The binder covers a patch of a glyoxalase-like domain protein from Alphaproteobacteria that is formed mostly by β-strands, with a few loop residues alongside. The patch is rich in aromatic side chains and also includes histidines and an arginine. The binder is a nanobody of 116 residues, numbered sequentially along the chain, as is the target.

Target sequence: METPKTPLVKTLMSKSFQCSAVYPTLAVPNVLDTCNWYVDHLGFTIRFVWGEPPTHGAVLLDKACVHFWQGEPQLGANWLYFDVNDLDVVYARATTSRVNITRAPETYPWGMREFNAVDLNGYNIRFGQHMGSDG

Starting nanobody sequence: QVQLVESGGGLVQPRGSLRLSCAASGFIVEEFYMSWYRQAPGKEREMVSTIYPGDGRTNYSDSVKGRFTISRDNAKNTVYLHMNSLKPEDTAVYYCNAREGFFSPWGQGTQVTVSS

In silico complex, binder last:
Amino acid sequence: METPKTPLVKTLMSKSFQCSAVYPTLAVPNVLDTCNWYVDHLGFTIRFVWGEPPTHGAVLLDKACVHFWQGEPQLGANWLYFDVNDLDVVYARATTSRVNITRAPETYPWGMREFNAVDLNGYNIRFGQHMGSDG
Amino acid sequence: QVQLVESGGGLVQPRGSLRLSCAASGFIVEEFYMSWYRQAPGKEREMVSTIYPGDGRTNYSDSVKGRFTISRDNAKNTVYLHMNSLKPEDTAVYYCNAREGFFSPWGQGTQVTVSS
């Protein structure tokens, strides 16, 4: 017998509010250098840069937005996970740009293809693609 | 480099009208919460009006509802506050604000004075 799981339908209840976004915000020593790194190495675009010298900025990859503010990096076991529709394209850009790849692309038995990288400041990044019935 | 530059303030008679402009650069106004705030001498800064990212829904404080209209011109990357039926209590410095998460830059402000 399969392990019991709470059905998604049973736990989905009408709620009285909407959440429109989450903005992870990472402390980085140099905001502009960090933004440019994401643009140049991973294909993000700059959403904004604020301050002279910059103290806040953001980069965008489609709807995924990451904020940076000036400060001491808070490194640890935390990860940014980006869900993408074509992992090998992202990986090729990362390799061409000599991104520090900490785990090469691999397709797991449950249908996810993933690779790991480290950004300019030491933050852990994972890209993942669902290889199942996406079409 | 983000900048917000307000203009259009001035001296106006009661029941008069003004249009304030907030010219923005370094980001796309359509994609941010854009607001007008005001601060009268000796008072705290208070929200006047907000236009939401994307669909452009609007919200107004009770004190200005029906008299002020916020709008956005995406081609000019500019937000406006159309102020009608002005009262002496509308006298304040008006500030443009953008918001996304923790990011919340302010303009320098523009003075509106409604003569009594």

All structures and binding effects described here are model predictions, and experiments might show otherwise.

In the starting complex, the nanobody meets the target through Glu31 and Phe32 of CDR1, through Glu100, Phe102, Phe103 and Pro105 of CDR3, and through framework residue Val2. Glu31 forms a salt bridge and a backbone hydrogen bond with target Arg47, while Val2 shares a main-chain hydrogen bond with target Val49 and rests against target Trp50. Each design carries one mutation on the baseline, the best design so far, which is initially the starting sequence.

The first design carries E100Q. In the baseline, the nanobody's Glu100 lies against target Tyr23, Arg47 and His67, forming a salt bridge with the arginine and a hydrogen bond with the histidine. The predicted effect is strongly negative, and the variant cannot be placed on the target with confidence. Glutamine keeps nearly the same shape and can still form hydrogen bonds, so the likely cause is the missing negative charge opposite Arg47.

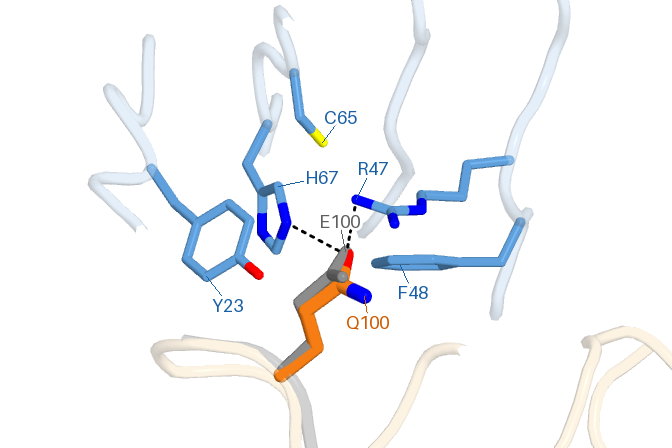
E100Q beside target Tyr23, Arg47, Phe48, Cys65 and His67, with the old side chain in gray, the new one in orange and the target's residues in blue. Dashes in these pictures mark polar contacts in a single prediction; the description keeps to bonds found in a majority of the models.

P105L replaces the CDR3 proline that rests on target Trp50. The modelled interface deteriorates. Leucine still contacts Trp50, and the nanobody's Val2 gains a contact with target Phe48, so no lost interaction accounts for the result. A longer side chain may simply be harder to accommodate beside the tryptophan.

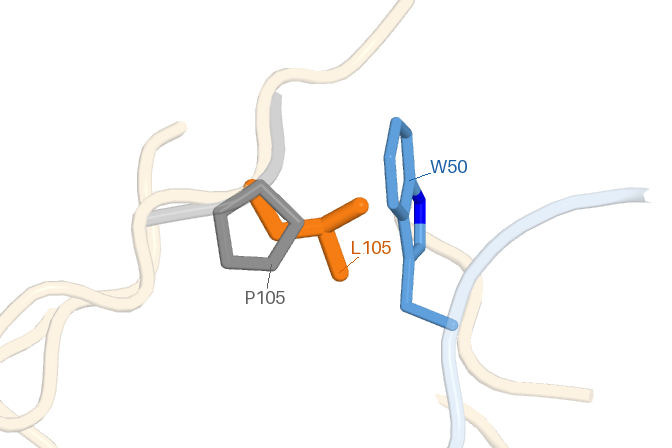
The P105L mutation with target Trp50.

P105Y exchanges the same proline, and its contact with target Trp50, for an aromatic residue. This design is predicted to bind worse than the baseline. Tyrosine also lies against Trp50, but bringing the rings together yields no advantage. Taken with the leucine result, this suggests that extra bulk is unwelcome here.

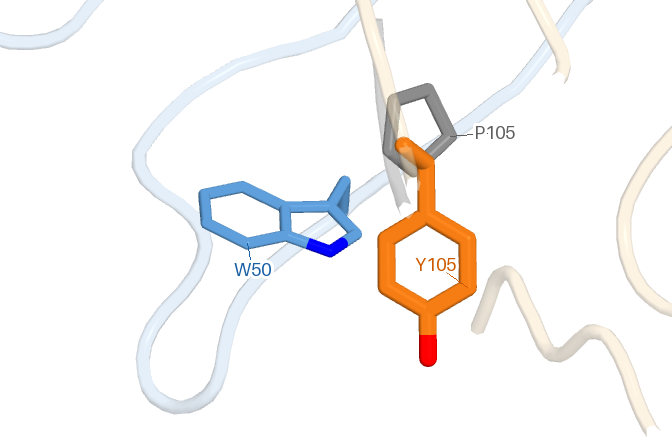
The P105Y mutation with target Trp50.

In CDR1, F27T alters a phenylalanine that only grazes target Arg47 and Phe48. The mutation is strongly disfavored by the calculation, which finds no reliable binding arrangement. Such marginal contacts do not explain so large a loss. A phenylalanine at this position often helps to anchor CDR1 against the body of a nanobody, and threonine may be too small to support the loop.

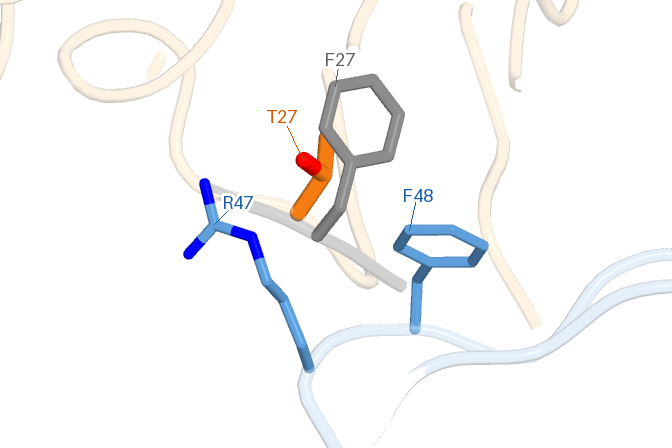
The F27T mutation near target Arg47 and Phe48.

Y33F removes the hydroxyl from a CDR1 tyrosine that brushes target Ser20. The predicted effect is neutral, and the baseline keeps its tyrosine. Phenylalanine has no persistent contact with the target, which suggests that the hydroxyl and its light touch on Ser20 contribute little.

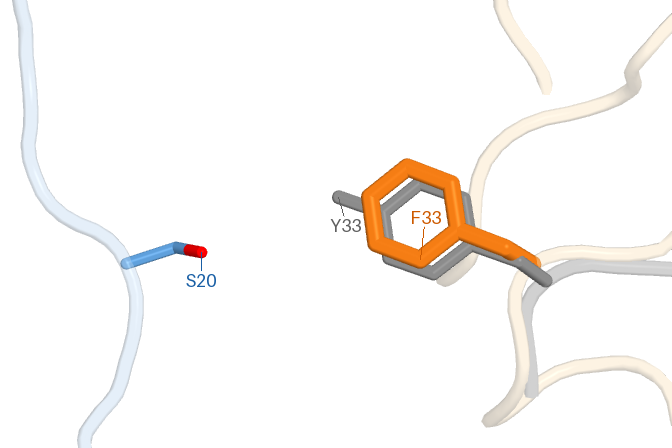
The Y33F mutation near target Ser20.

F102L substitutes an aliphatic side chain for the CDR3 ring that sits against target Thr25 and Trp69. The modelled interface is essentially unchanged, and the mutation is not adopted. Leucine retains the contact with Thr25 but loses the one with Trp69. Partial hydrophobic cover of this site appears to be sufficient.

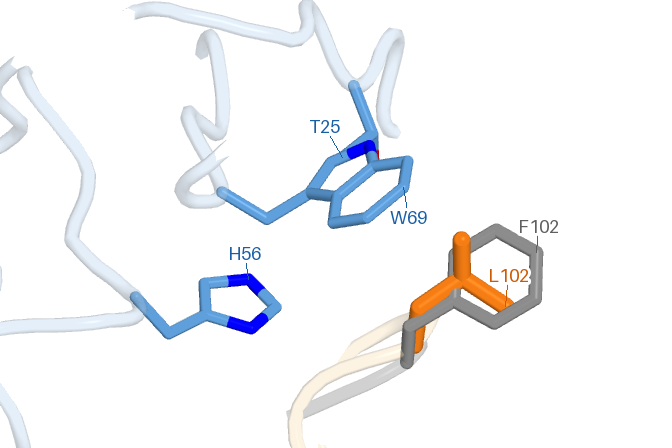
The F102L mutation with target Thr25, His56 and Trp69.

F32D introduces an acid in CDR1, where the nanobody's Phe32 lies against target Arg47 and Phe48. It is predicted to impair binding severely, and no dependable complex emerges. Although aspartate could in principle pair with the arginine, it offers no ring to cover the arginine's side chain or the neighboring phenylalanine. It would also add charge to a region already served by the nanobody's Glu31 and Glu100.

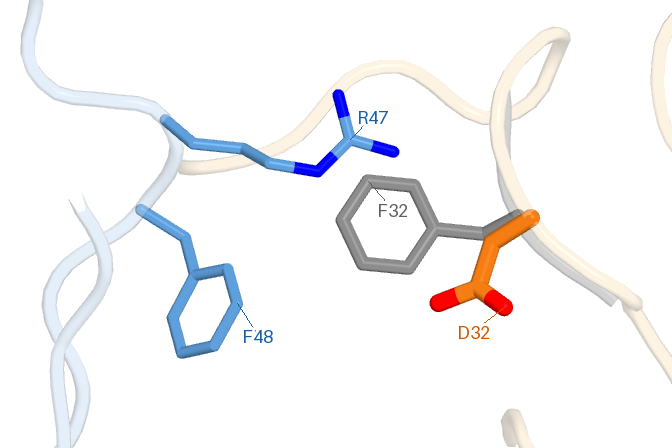
The F32D variant laid onto the earlier design's pose, with target Arg47 and Phe48.

E100M places a flexible, nonpolar side chain where the nanobody's glutamate engages target Tyr23, Arg47 and His67. The design is predicted to bind far worse, and its position on the target is uncertain. Methionine has roughly the reach of glutamate but cannot supply the salt bridge or a comparable hydrogen bond. Filling the space is apparently not enough.

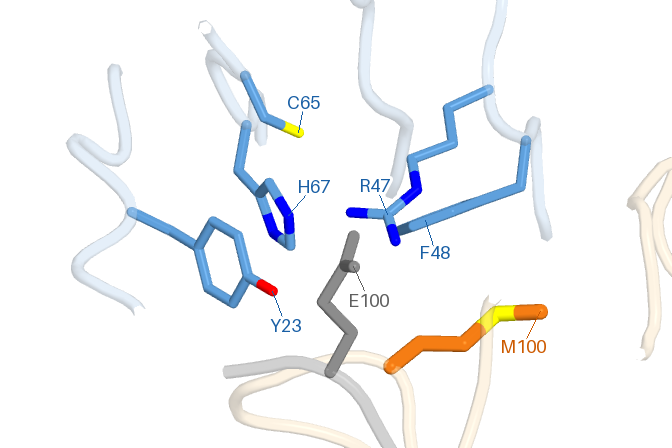
The E100M mutation with target Tyr23, Arg47, Phe48, Cys65 and His67.

With F32N, the nanobody ring that contacts target Arg47 and Phe48 gives way to a small, neutral amide. The predicted effect is again strongly negative, with no well-defined placement of the nanobody. Because asparagine fares like aspartate, added charge is unlikely to be the main problem at this position. What both mutations remove is a broad nonpolar surface.

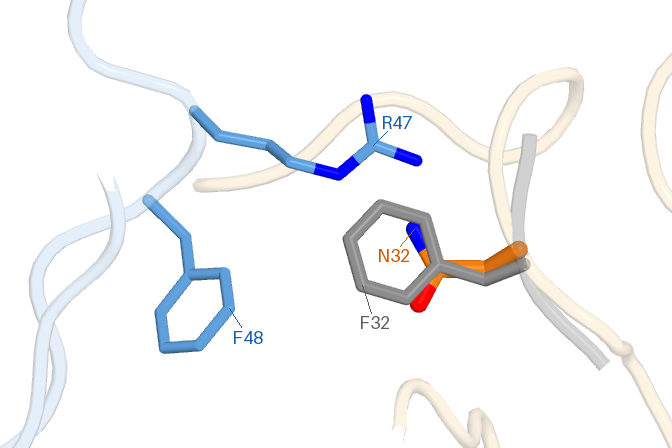
The F32N mutation with target Arg47 and Phe48.

S104R changes a CDR3 serine that makes no lasting contact with the target. The calculation neither favors nor disfavors it, and the serine stays. Arginine likewise finds no steady partner, so the side chain probably points away from the interface, where its size and charge matter little.

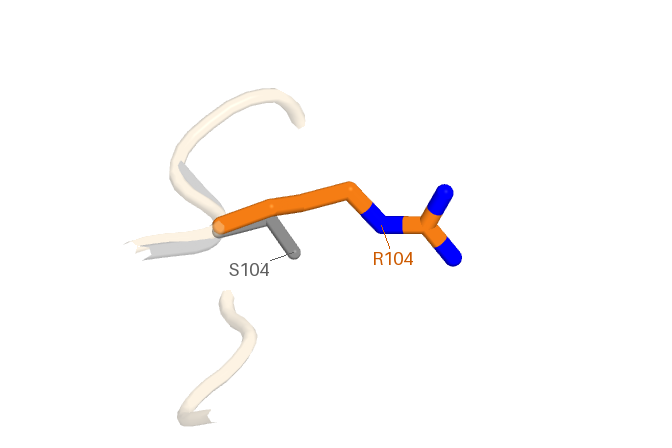
The S104R mutation, with no target residue close enough to be drawn.

P105G removes the side chain of the nanobody proline that leans on target Trp50. The modelled interface improves, and this design becomes the baseline. Glycine has only a glancing contact with Trp50, while the nanobody's Val2 gains one with target Phe48. That new contact also appeared with leucine, so it cannot by itself explain the benefit. More plausibly, glycine relieves crowding or lets the CDR3 backbone settle differently, which agrees with the results for both larger residues.

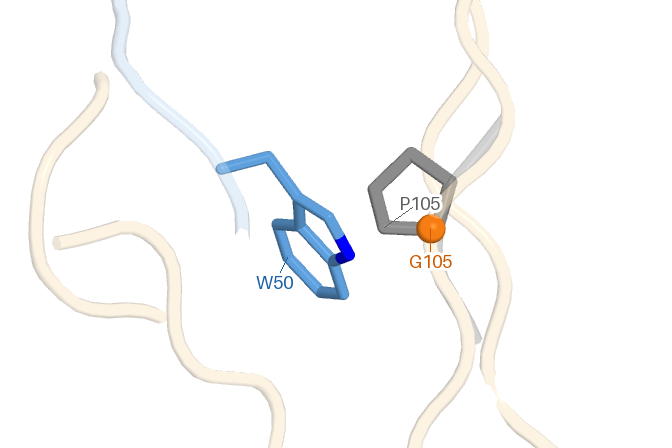
The P105G mutation with target Trp50.

On the baseline containing Gly105, F103W enlarges the CDR3 ring that sits among target Phe48, Trp50 and His56. The mutation is predicted to improve binding and is carried forward alongside P105G. Tryptophan touches the same target residues as phenylalanine did. The gain therefore probably comes from a fuller fit, with the broader indole covering more of this aromatic site.

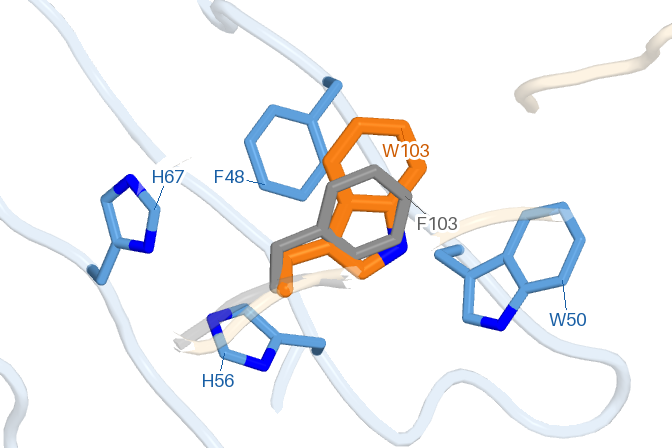
The F103W mutation with target Phe48, Trp50, His56 and His67.

W103Q replaces that tryptophan, in contact with target Phe48, Trp50 and His56, with a polar side chain. The design is predicted to bind worse. Glutamine keeps these neighbors, reaches target His67, and forms hydrogen bonds with target His56 and the backbone of target Phe68. The surrounding interface also shifts: the nanobody's Phe27, Phe32 and Ala98 now meet target Trp50, but its Val2 loses both that residue and the main-chain bond to target Val49, and its Phe102 leaves target Thr25. The new polar interactions apparently do not compensate for the missing ring and the displaced contacts.

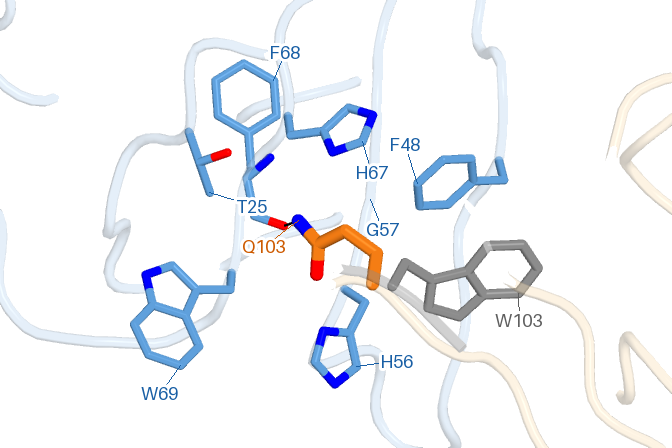
The W103Q mutation with target Thr25, Phe48, His56, Gly57, His67, Phe68 and Trp69.

G105I puts a branched side chain on the baseline's glycine, which lies at the fringe of target Trp50. The predicted effect is strongly negative, and the nanobody is no longer positioned reliably. Isoleucine branches close to the backbone, so it both occupies space and restricts the chain. The result is consistent with a cramped position, since leucine and tyrosine also fared worse than proline, while glycine fared better.

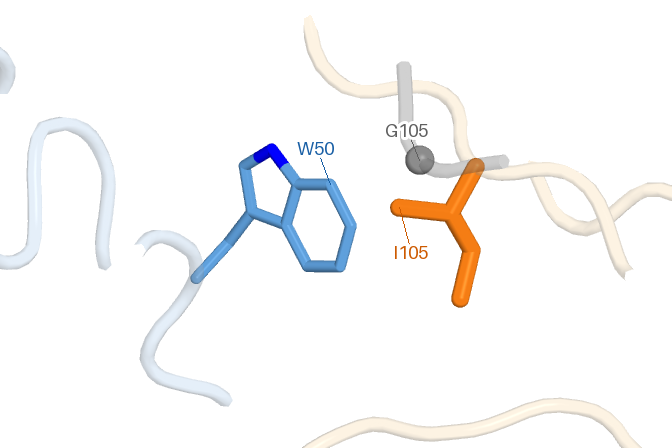
The G105I mutation with target Trp50.

F102M exchanges the nanobody phenylalanine spanning target Thr25 and Trp69 for methionine. Predicted binding stays about the same, and the baseline is retained. Methionine keeps Trp69 and gives up Thr25, the reverse of the pattern seen with leucine. Neither contact seems indispensable on its own, at least while a hydrophobic side chain occupies the site.

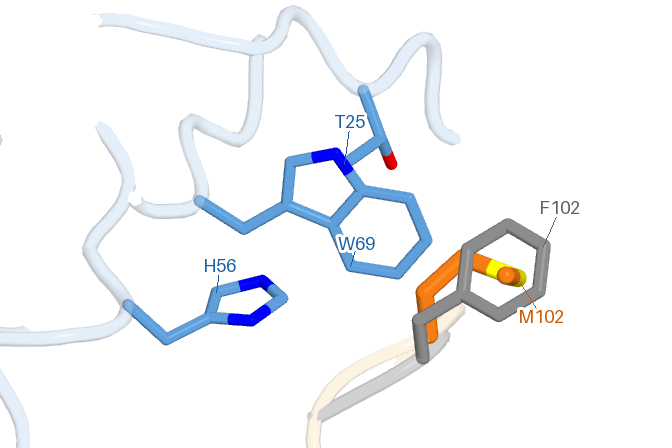
The F102M mutation with target Thr25, His56 and Trp69.

E100Y introduces an aromatic ring at the nanobody's Glu100, which in the present baseline forms hydrogen bonds with target Tyr23 and His67 as well as the salt bridge with target Arg47. The modelled interface deteriorates sharply, leaving no trustworthy arrangement of the two proteins. Tyrosine may be too bulky, but the feature it shares with glutamine and methionine is its lack of charge. The common outcome points to a need for the carboxylate.

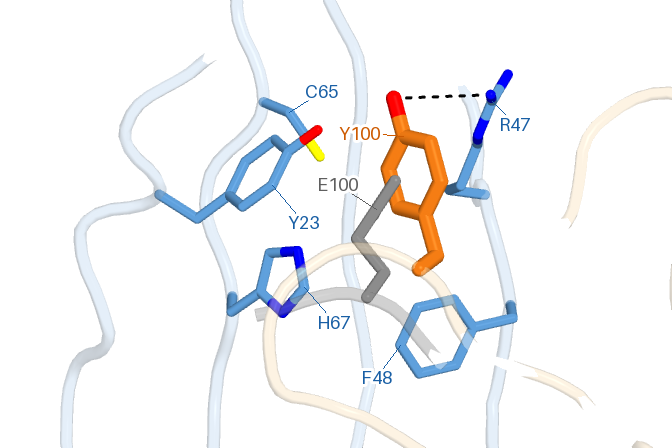
The E100Y mutation with target Tyr23, Arg47, Phe48, Cys65 and His67.

G26E adds an acidic side chain to a CDR1 glycine that lightly touches target Arg47 and Phe48. It is disfavored by the calculation. The glutamate only skims Arg47 and forms no salt bridge, while the nanobody's Leu4 gains a contact with target Trp50. These changes offer no clear explanation, although the loop may depend on a backbone conformation that glycine adopts more easily.

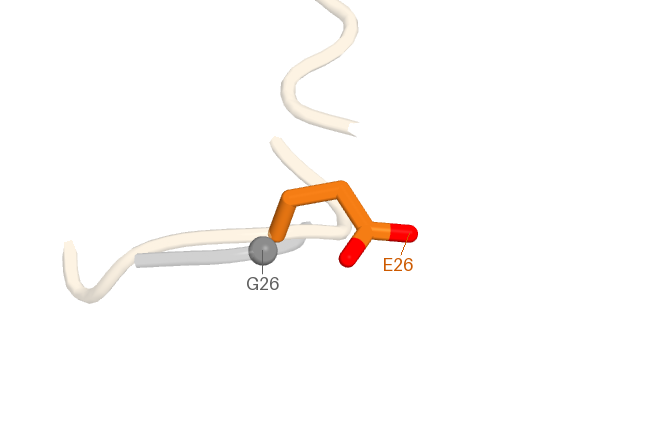
The G26E mutation, with no target residue close enough to be drawn.

The best design overall combines P105G and F103W. It is predicted to bind better than the starting nanobody, with moderate confidence in the modelled interface.

Final nanobody sequence: QVQLVESGGGLVQPRGSLRLSCAASGFIVEEFYMSWYRQAPGKEREMVSTIYPGDGRTNYSDSVKGRFTISRDNAKNTVYLHMNSLKPEDTAVYYCNAREGFWSGWGQGTQVTVSS

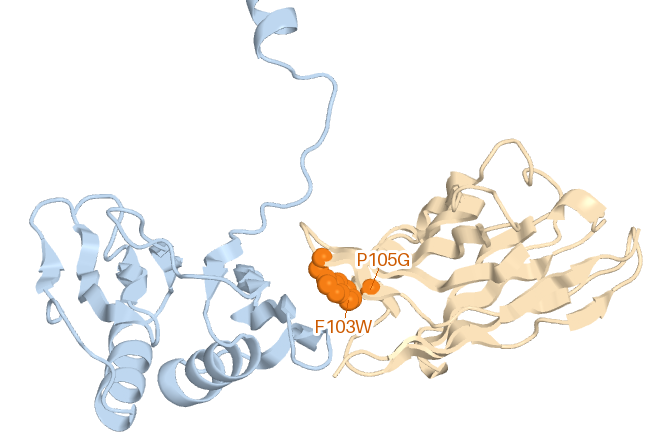
The whole final complex, with the target in pale blue, the nanobody in pale orange and the side chains that differ from the start as orange spheres.

For this target, the predictions favor a well-placed acid flanked by aromatic side chains. Nanobody position 100 calls for glutamate, which pairs with target Arg47 and forms hydrogen bonds with target Tyr23 and His67. Position 32 favors phenylalanine against target Arg47 and Phe48, and position 103 a large ring among target Phe48, Trp50 and His56, with tryptophan the best of those examined. Position 102, facing target Thr25 and Trp69, accepts phenylalanine, leucine or methionine about equally, and the substitutions at 33 and 104 make little difference. The nanobody's Glu31 salt bridge to target Arg47, its Val2 contacts with target Phe48, Val49 and Trp50, and its Gln1 hydrogen bond to the backbone of target Gly51 complete the final interface, though none of these nanobody residues is tested by mutation.

The calculations argue against neutral residues at nanobody position 100, smaller polar residues at 32 or 103, and bulk at 105, where glycine does best. They also favor keeping Gly26 and Phe27 in CDR1, which seem to matter more than their slight contacts with the target would suggest.